# Fitting a minibinder to a DUF3237 protein

Our starting design was an 81-residue minibinder that laid two helices across the strands of its target, a DUF3237 domain-containing protein from Alphaproteobacteria. Nothing here was measured: the structures and binding effects are all computational predictions.

Target sequence: MTDSFAAPEPGFAPAFRMTPLRAAPVNVGEIATGGRRSYVSVGGGTFEGEGLEGRLVGGGEMHLLRADGVTVVEASYYVAFSDGSFARCFGNGYRTSAPDFAGLRLALLFEAAEESSVAHLARLAFVAEQAEGGPVLNIERIV

Starting design: MLEYELGGFRVRVKRDNPDAALLLRIAYANFKASSELFSPDDPADRDYRRLWGESAIKFLRQLARNYGLDFEEEFEIEEVS

Structure prediction before any mutation:
């Protein structure tokens, strides 16, 4: 009795809204393993939800643009909450311009100090979407 | 017992422990959200799925630690093809 069940579908609940202020890309260019590498730093913006209020104080996104037009993304965002606590929100995903979805999708996790008021975020997992042209990355908790 | 494939790794719970099952389900949902666009049949996509599977397993190890679980007692990882 180990693998007789269908994998459960994830549930999602609204959790955070993040408005990253992205700098102009630093273009590395074509890399030997394929694709076009760039880096987008994120030094500002807002981060709020779950009764928490914060701002982005650092981080960035590593982008790899593939020949098929999909951009593979690895991201890290550092959040300073109003109570003085900090967390790292990080993950991976993709950006696409497909007709059924244009924008950024990420799977996100948190790191936070064990003694901080936001330590509980490290036990949760999230997904996020930012529509192309939109300012907000909408973050949902996996339930 | 609960089992999921995470980008070339088959990960399963070894014991009937509801906390371990919950954590594996959470790690899988995180992996699926980032990886479902990518096909396991395309070599380039397979490489990204593997990297993200490794990230999900790393996250599962961190979750297990945070829940006070012994990862080796609760989970088994098998690399598949």
């Amino acid at each position: 009795m180990t693998d007789s069940f269908a994998a459960p579908e994830p549930g999602f609940a609204p959790a955070f809204r993040m408005t990253p202020l992205r700098a102009a890309p630093v273009n590395v260019g074509e890399i030997a393993t394929g694709g076009r590498r760039s880096y987008v730093s994120v030094g500002g913006g807002t981060f709020e939800g779950e009764g928490l209020e914060g701002r982005l104080v650092g981080g960035g996104e590593m982008h790899l643009l593939r020949a098929d037009g999909v951009t593979v993304v690895e991201a890290s965002y550092y959040v300073a909450f109003s109570d003085g606590s900090f967390a790292r929100c990080f993950g991976n995903g993709y950006r696409t311009s497909a007709p059924d979805f244009a924008g950024l999708r990420l799977a996100l996790l948190f790191e936070a100090a064990e003694e901080s008021s936001v330590a509980h975020l490290a036990r949760l997992a999230f997904v996020a979407e930012q529509a192309e042209g939109g300012p907000v990355l909408n973050i949902e908790r996996i339930v | 017992m609960l089992e999921y494939e995470l980008g070339g790794f088959r990960v399963r719970v070894k014991r009937d422990n509801p906390d371990a099952a919950l954590l594996l389900r959470i790690a899988y949902a995180n992996f699926k959200a980032s990886s479902e666009l990518f096909s396991p049949d395309d070599p380039a996509d397979r490489d990204y799925r593997r990297l993200w599977g490794e990230s999900a397993i790393k996250f599962l190890r961190q979750l297990a630690r945070n829940y006070g679980l012994d990862f080796e007692e609760e989970f088994e990882i098998e690399e598949v093809s």

The binder's first helix rested on the target's P10, A107, V127 and I142, and the following loop covered target V70 and Y94. Its second helix ran from target R66, past N92 and L109, to R123. Each step mutated the best binder so far, which we call the parent sequence.

## 1. L37P and L51Q

L37, in the binder's loop, lay against target V70 and Y94, while L51, in the second helix, had no steady partner. The pair was predicted to destabilize the complex and was dropped. No reliable pose emerged, so contacts could not explain why.

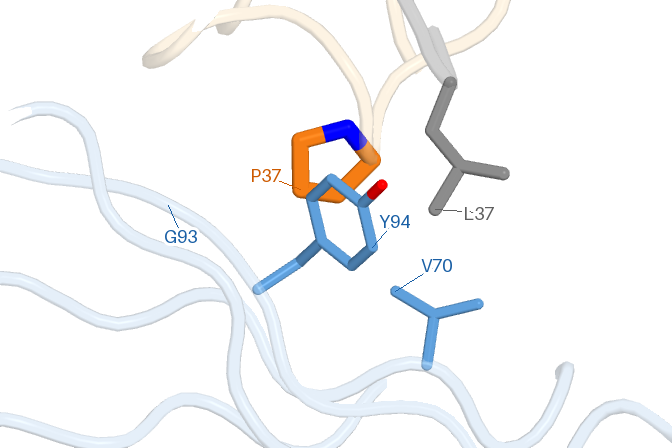
L37P overlaid on the parent's pose near target V70, G93 and Y94, with the old side chain gray, the new one orange and target residues blue. Dashes in these pictures mark polar contacts in a single prediction; only those that persist from model to model count as bonds in the text.

## 2. L37P and Q62I

The same loop mutation now accompanied a change at second-helix Q62, which grazed target F110. This combination was predicted to stabilize the complex, and both mutations were carried forward.

P37 kept contact with target Y94, and I62 settled against target F90 and L109. Binder E36 also gained a salt bridge to target R105. Since proline appeared in both steps, its companion made the difference, plausibly because isoleucine covered a hydrophobic patch, though L51Q may also have been harmful.

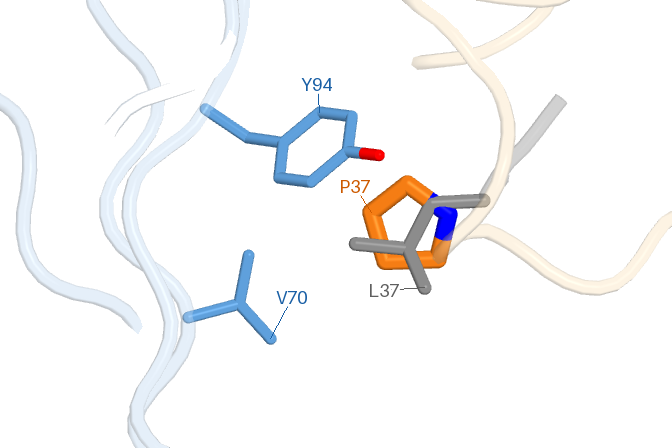
L37P beside target V70 and Y94.

## 3. A21S and F38A

First-helix A21 had no lasting contact, whereas the loop's F38 leaned on target R66 and V70. These mutations were predicted to destabilize the complex severely, and the parent sequence stayed. The variant could not be placed confidently. Losing the ring may have removed useful packing, but that change was not isolated.

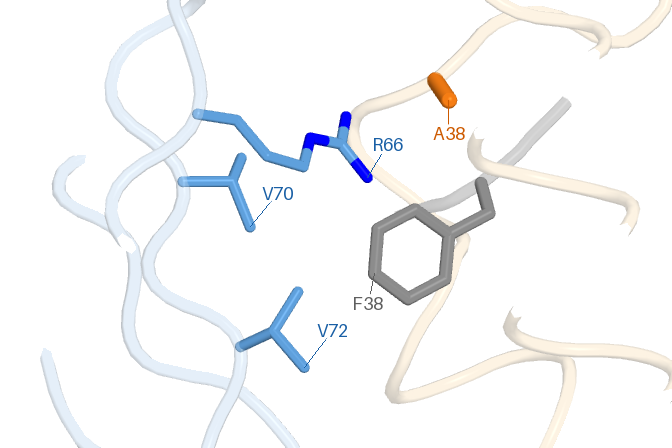
F38A with target R66, V70 and V72.

## 4. I62F and N66Y

In the second helix, I62 touched target F90 and L109, and N66 made hydrogen bonds with target A122 and R123. Introducing two aromatics was predicted to destabilize the complex greatly, so neither was kept. Without a trustworthy pose, crowding by the larger rings remained only a guess.

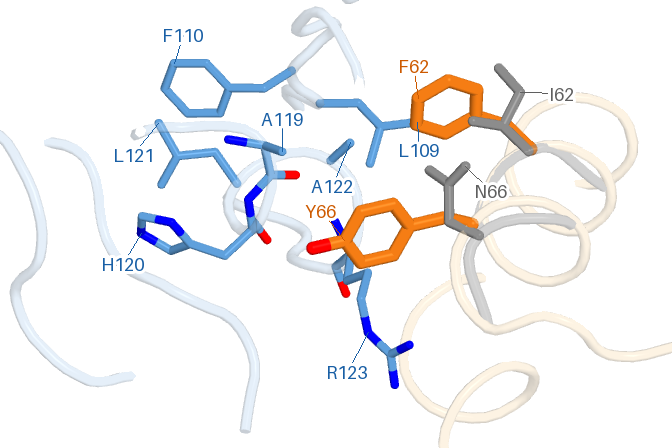
N66Y and I62F overlaid on the parent's pose, near target L109, F110, A122 and R123.

## 5. W52F and Y67F

Along the same helix, W52 contacted target V72, N92 and G93, and Y67 rested on target R123. Trimming both to phenylalanine was predicted to destabilize the complex sharply, and the variant was set aside. Its placement was uncertain. Each side chain lost size and a hydrogen-bond donor, and either loss might have mattered.

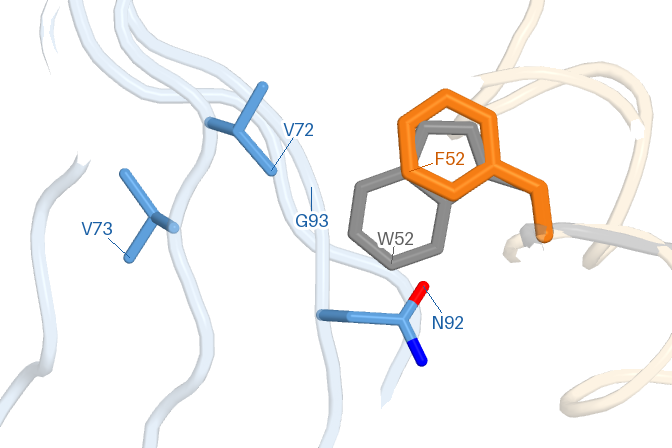
W52F superimposed on the parent's pose, with target V72, V73, N92 and G93.

## 6. N30I and S55Y

First-helix N30 sat against target A107, while second-helix S55 hydrogen-bonded to target N92. Together the mutations were predicted to stabilize the complex substantially, giving a new parent sequence.

The binder shifted, bringing I30 onto target I142 and Y55 against target N92. Binder Y48 gained a hydrogen bond to target D68, although binder E36 lost its salt bridge. Larger, less polar side chains probably filled the interface better, but neither could take sole credit.

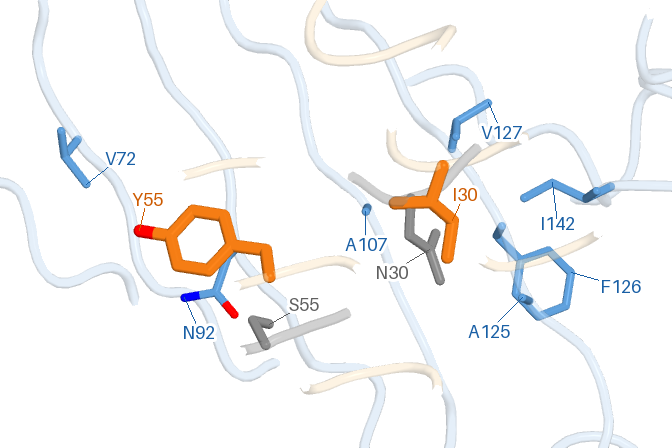
N30I and S55Y among target V72, N92, A107, V127 and I142.

## 7. R25L and Y28F

On the first helix, R25 brushed target P8, and Y28 had no consistent contact. The change was predicted to destabilize the complex and was discarded. The binder adopted a different pose, with L25 on target N92 and Y94 and F28 still unengaged. The added hydrophobic surface may have encouraged a less favorable arrangement.

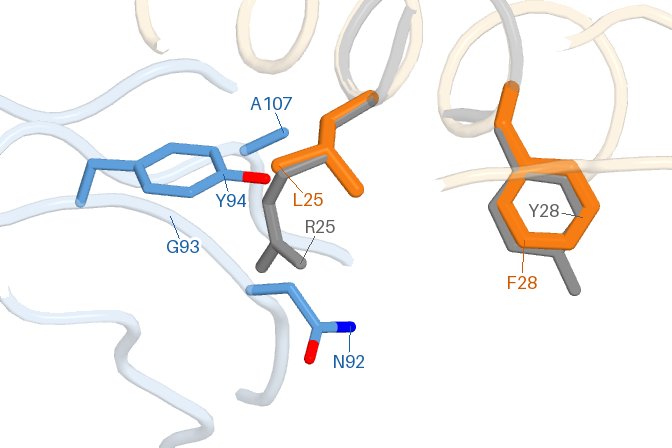
R25L and Y28F near target N92, G93, Y94 and A107, with the old binder laid onto the new pose.

## 8. Y55S and L63I

In the second helix, Y55 lay against target N92, and L63 against target L109. This step was predicted to destabilize the complex strongly, leaving the parent sequence in place.

S55 hydrogen-bonded to target N92 and Y94, and I63 still reached target L109. However, the pose moved and binder Y48 lost its bond to target D68. The new polar contacts apparently did not compensate, and beta-branched isoleucine may also have suited the helix less well.

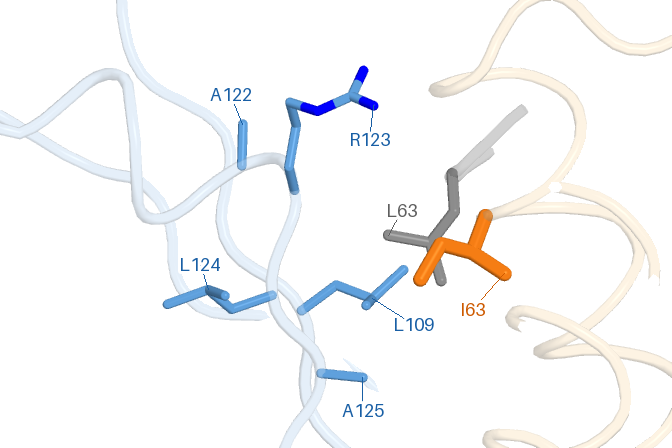
L63I near target L109, A122, R123, L124 and A125.

## 9. P37G and F59Y

The loop's P37 skimmed target Y94 and R105, while second-helix F59 nestled among target G91, A107, L108 and L109. The pair was predicted to destabilize the complex and went no further.

G37 made no steady contact, and Y59 hydrogen-bonded to target N92 and the backbone of A107. Burying a hydroxyl may have cost more than those bonds returned, or glycine may have loosened the loop.

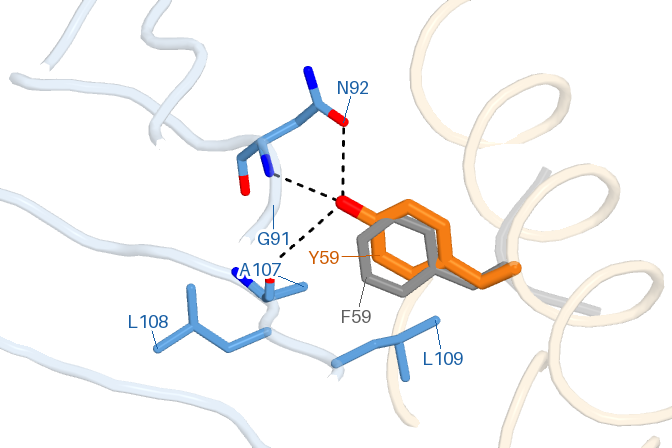
F59Y with target G91, N92, A107, L108 and L109.

## 10. Y28I and Y67D

Binder Y28 had no regular partner, but Y67 lay along target R123 and hydrogen-bonded to its backbone. Replacing both was predicted to destabilize the complex markedly, and neither mutation was retained. I28 remained unengaged, and D67 scarcely reached the arginine, suggesting that a short acid could not replace the ring's packing and hydrogen bond.

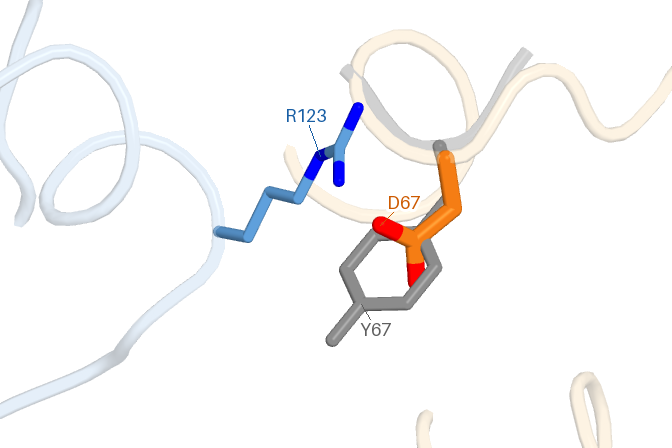
Y67D beside target R123.

## 11. W52F and Y55S

Binder W52 now spanned target N92, G93, Y94 and A107, with Y55 also on that asparagine. The smaller replacements were predicted to destabilize the complex, so the parent sequence stood.

F52 touched only target G93, and S55 hydrogen-bonded to target N92. As in step 8, the pose shifted and binder Y48 lost its bond to target D68, hinting that serine at 55 supported this orientation poorly.

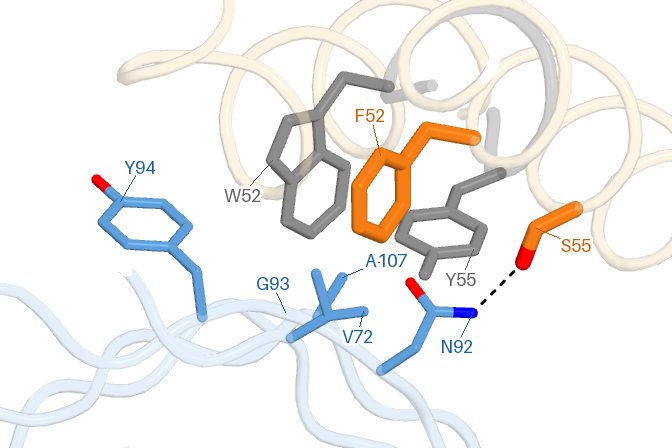
W52F and Y55S near target V72, N92, G93, Y94 and A107.

## 12. K32F and Y55E

First-helix K32 lightly touched target E9 and P10, and binder Y55 rested on target N92. These mutations were predicted to destabilize the complex heavily and were rejected.

F32 packed against target E9 and P10, and E55 hydrogen-bonded to target N92, but binder Y48 again left target D68. Partly burying a negative charge was one plausible cost, and removing a lysine near a target glutamate was another.

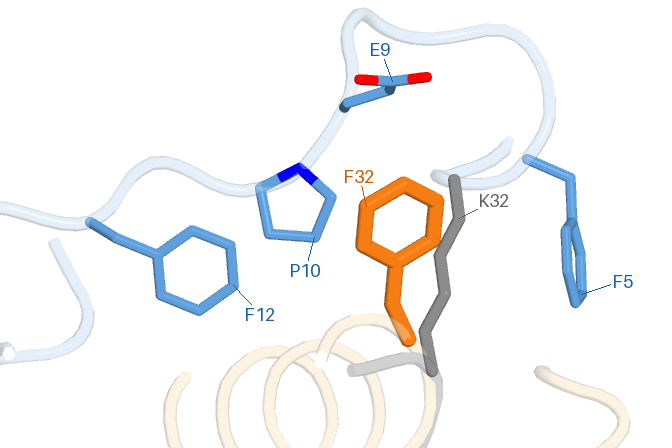
K32F with target F5, E9, P10 and F12.

## 13. Y4R and Y67W

Y4, on the binder's first strand, grazed target F5, while Y67 held target R123. Predicted stability was essentially unchanged, and the parent sequence remained. R4 formed a salt bridge with target E9. W67 preserved both the packing and the backbone hydrogen bond, so another aromatic donor seemed acceptable there.

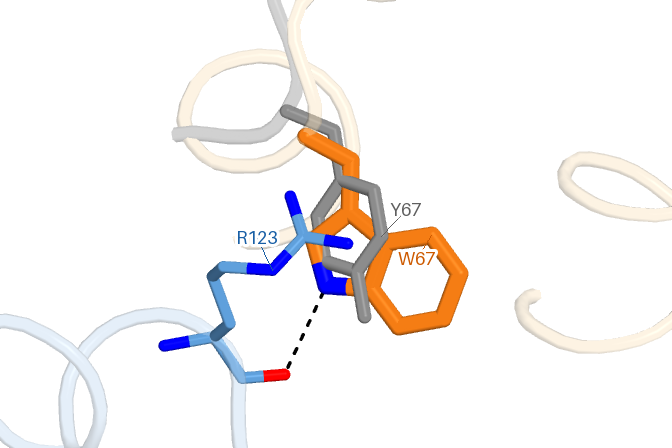
Y67W next to target R123.

## 14. L6G and S34L

First-strand L6 had no steady contact, and first-helix S34 hydrogen-bonded through its backbone to target Y94. The pair was predicted to stabilize the complex and entered the parent sequence.

L34 kept that bond and added packing against the tyrosine, while G6 just reached target D3. Binder E5 and R25 gained hydrogen bonds to the backbones of target S4 and V143, respectively, although binder W52 lost some packing. Leucine's nonpolar surface, a more flexible strand, or both may have helped.

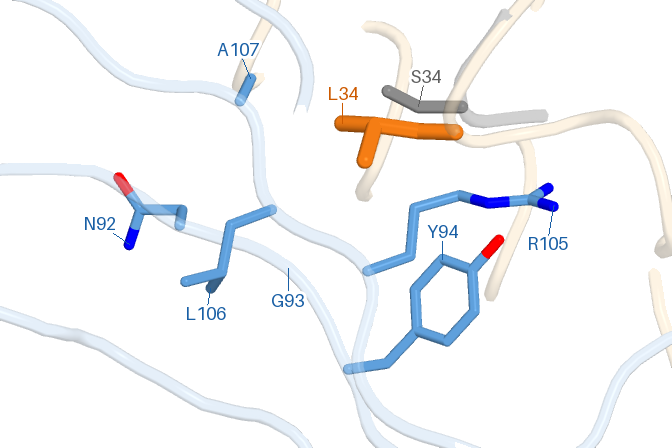
S34L near target N92, Y94, R105 and A107.

## 15. F59R and Y67D

Binder F59 occupied the patch around target A107 and L109, and Y67 still held target R123. Swapping rings for charges was predicted to destabilize the complex, and the variant was dropped.

R59 touched target F90 and L109 and hydrogen-bonded to N92, while D67 formed a salt bridge with target R123. Those interactions probably did not repay the lost aromatic packing and the cost of stripping water from charges.

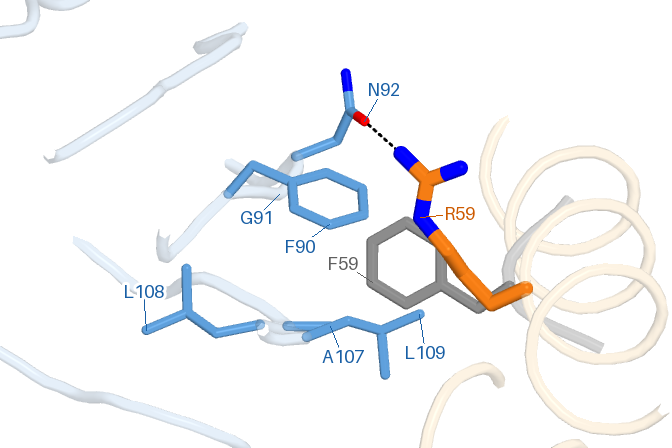
F59R among target F90, N92, A107 and L109.

## 16. Y55N and F59N

Binder Y55 covered target N92, and F59 covered target G91 and A107 through L109. Two asparagines were predicted to leave the complex about as stable as before, and were not adopted.

N55 hydrogen-bonded to target N92, N59 touched target L109, and binder L34 spread onto target R105, L106 and A107. That repacking may have compensated, and it suggested that these two rings were not indispensable.

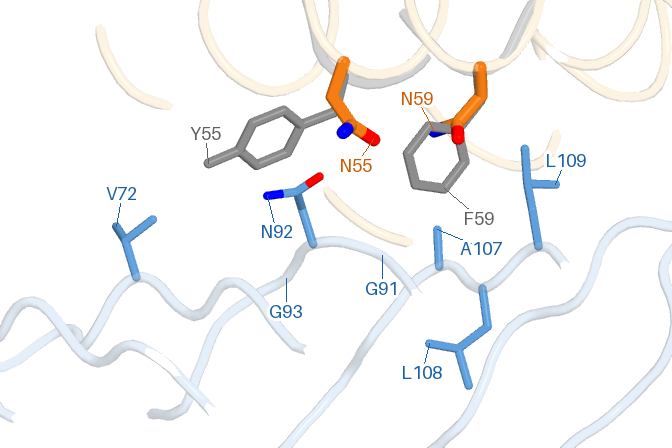
F59N and Y55N with target V72, G91, N92, A107 and L109.

## 17. A33F and I62V

First-helix A33 touched target V127 and bonded through its backbone to target R105, while binder I62 lay on target F90 and L109. The pair was predicted neither to stabilize nor to destabilize the complex appreciably, so the parent sequence stayed.

F33 added packing against target R105 and A128, whereas V62 lost target F90. A gain and a loss may have cancelled.

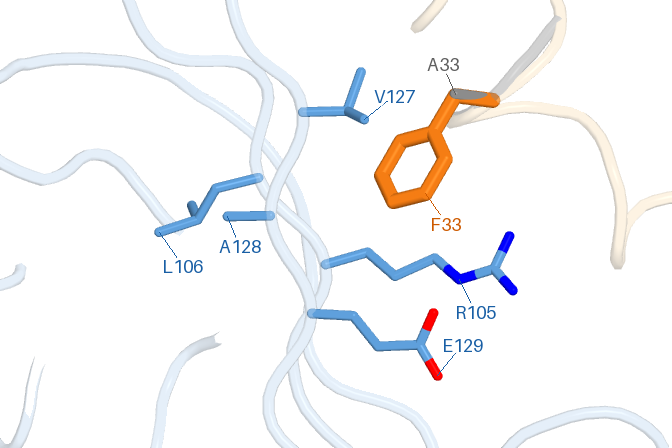
A33F near target R105, L106, V127, A128 and E129.

## The resulting design

The best design came from step 14 and carried L6G, N30I, S34L, L37P, S55Y and Q62I. Together, these were predicted to stabilize the complex greatly relative to the start, with a confidently modelled interface.

Final sequence: MLEYEGGGFRVRVKRDNPDAALLLRIAYAIFKALSEPFSPDDPADRDYRRLWGEYAIKFLRILARNYGLDFEEEFEIEEVS

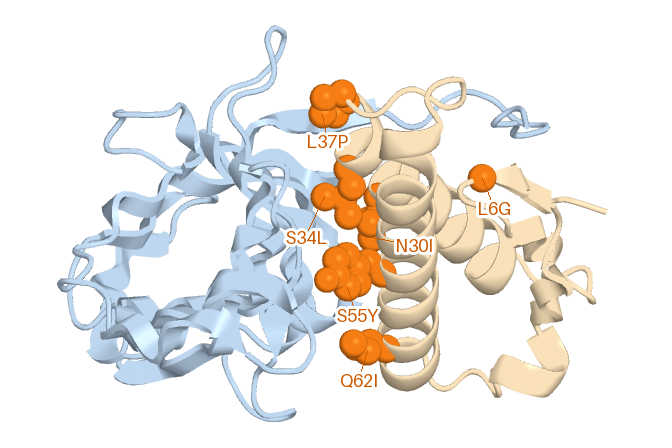
The whole final complex, with the target pale blue, the binder pale orange and side chains that differ from the start as orange spheres.

## What this target wants

The predictions favored hydrophobic coverage of the target's strands: binder I30 on target A107 and I142, L34 on target Y94, and I62 on target F90 and L109. They also favored keeping binder F38 and W52 near target Y94, Y48 near target D68, and an aromatic hydrogen-bond donor at 67 against target R123. Binder Y55 and F59 suited the central patch, although paired asparagines did about as well.

Because mutations came in pairs, individual preferences remained inferences. Still, the predictions argued against shrinking binder 38 or 52, placing rings at both 62 and 66, returning 55 to serine, or putting the tested charges at 55, 59 or 67. Overall, they favored preserving close packing, which a new hydrogen bond or salt bridge seldom replaced.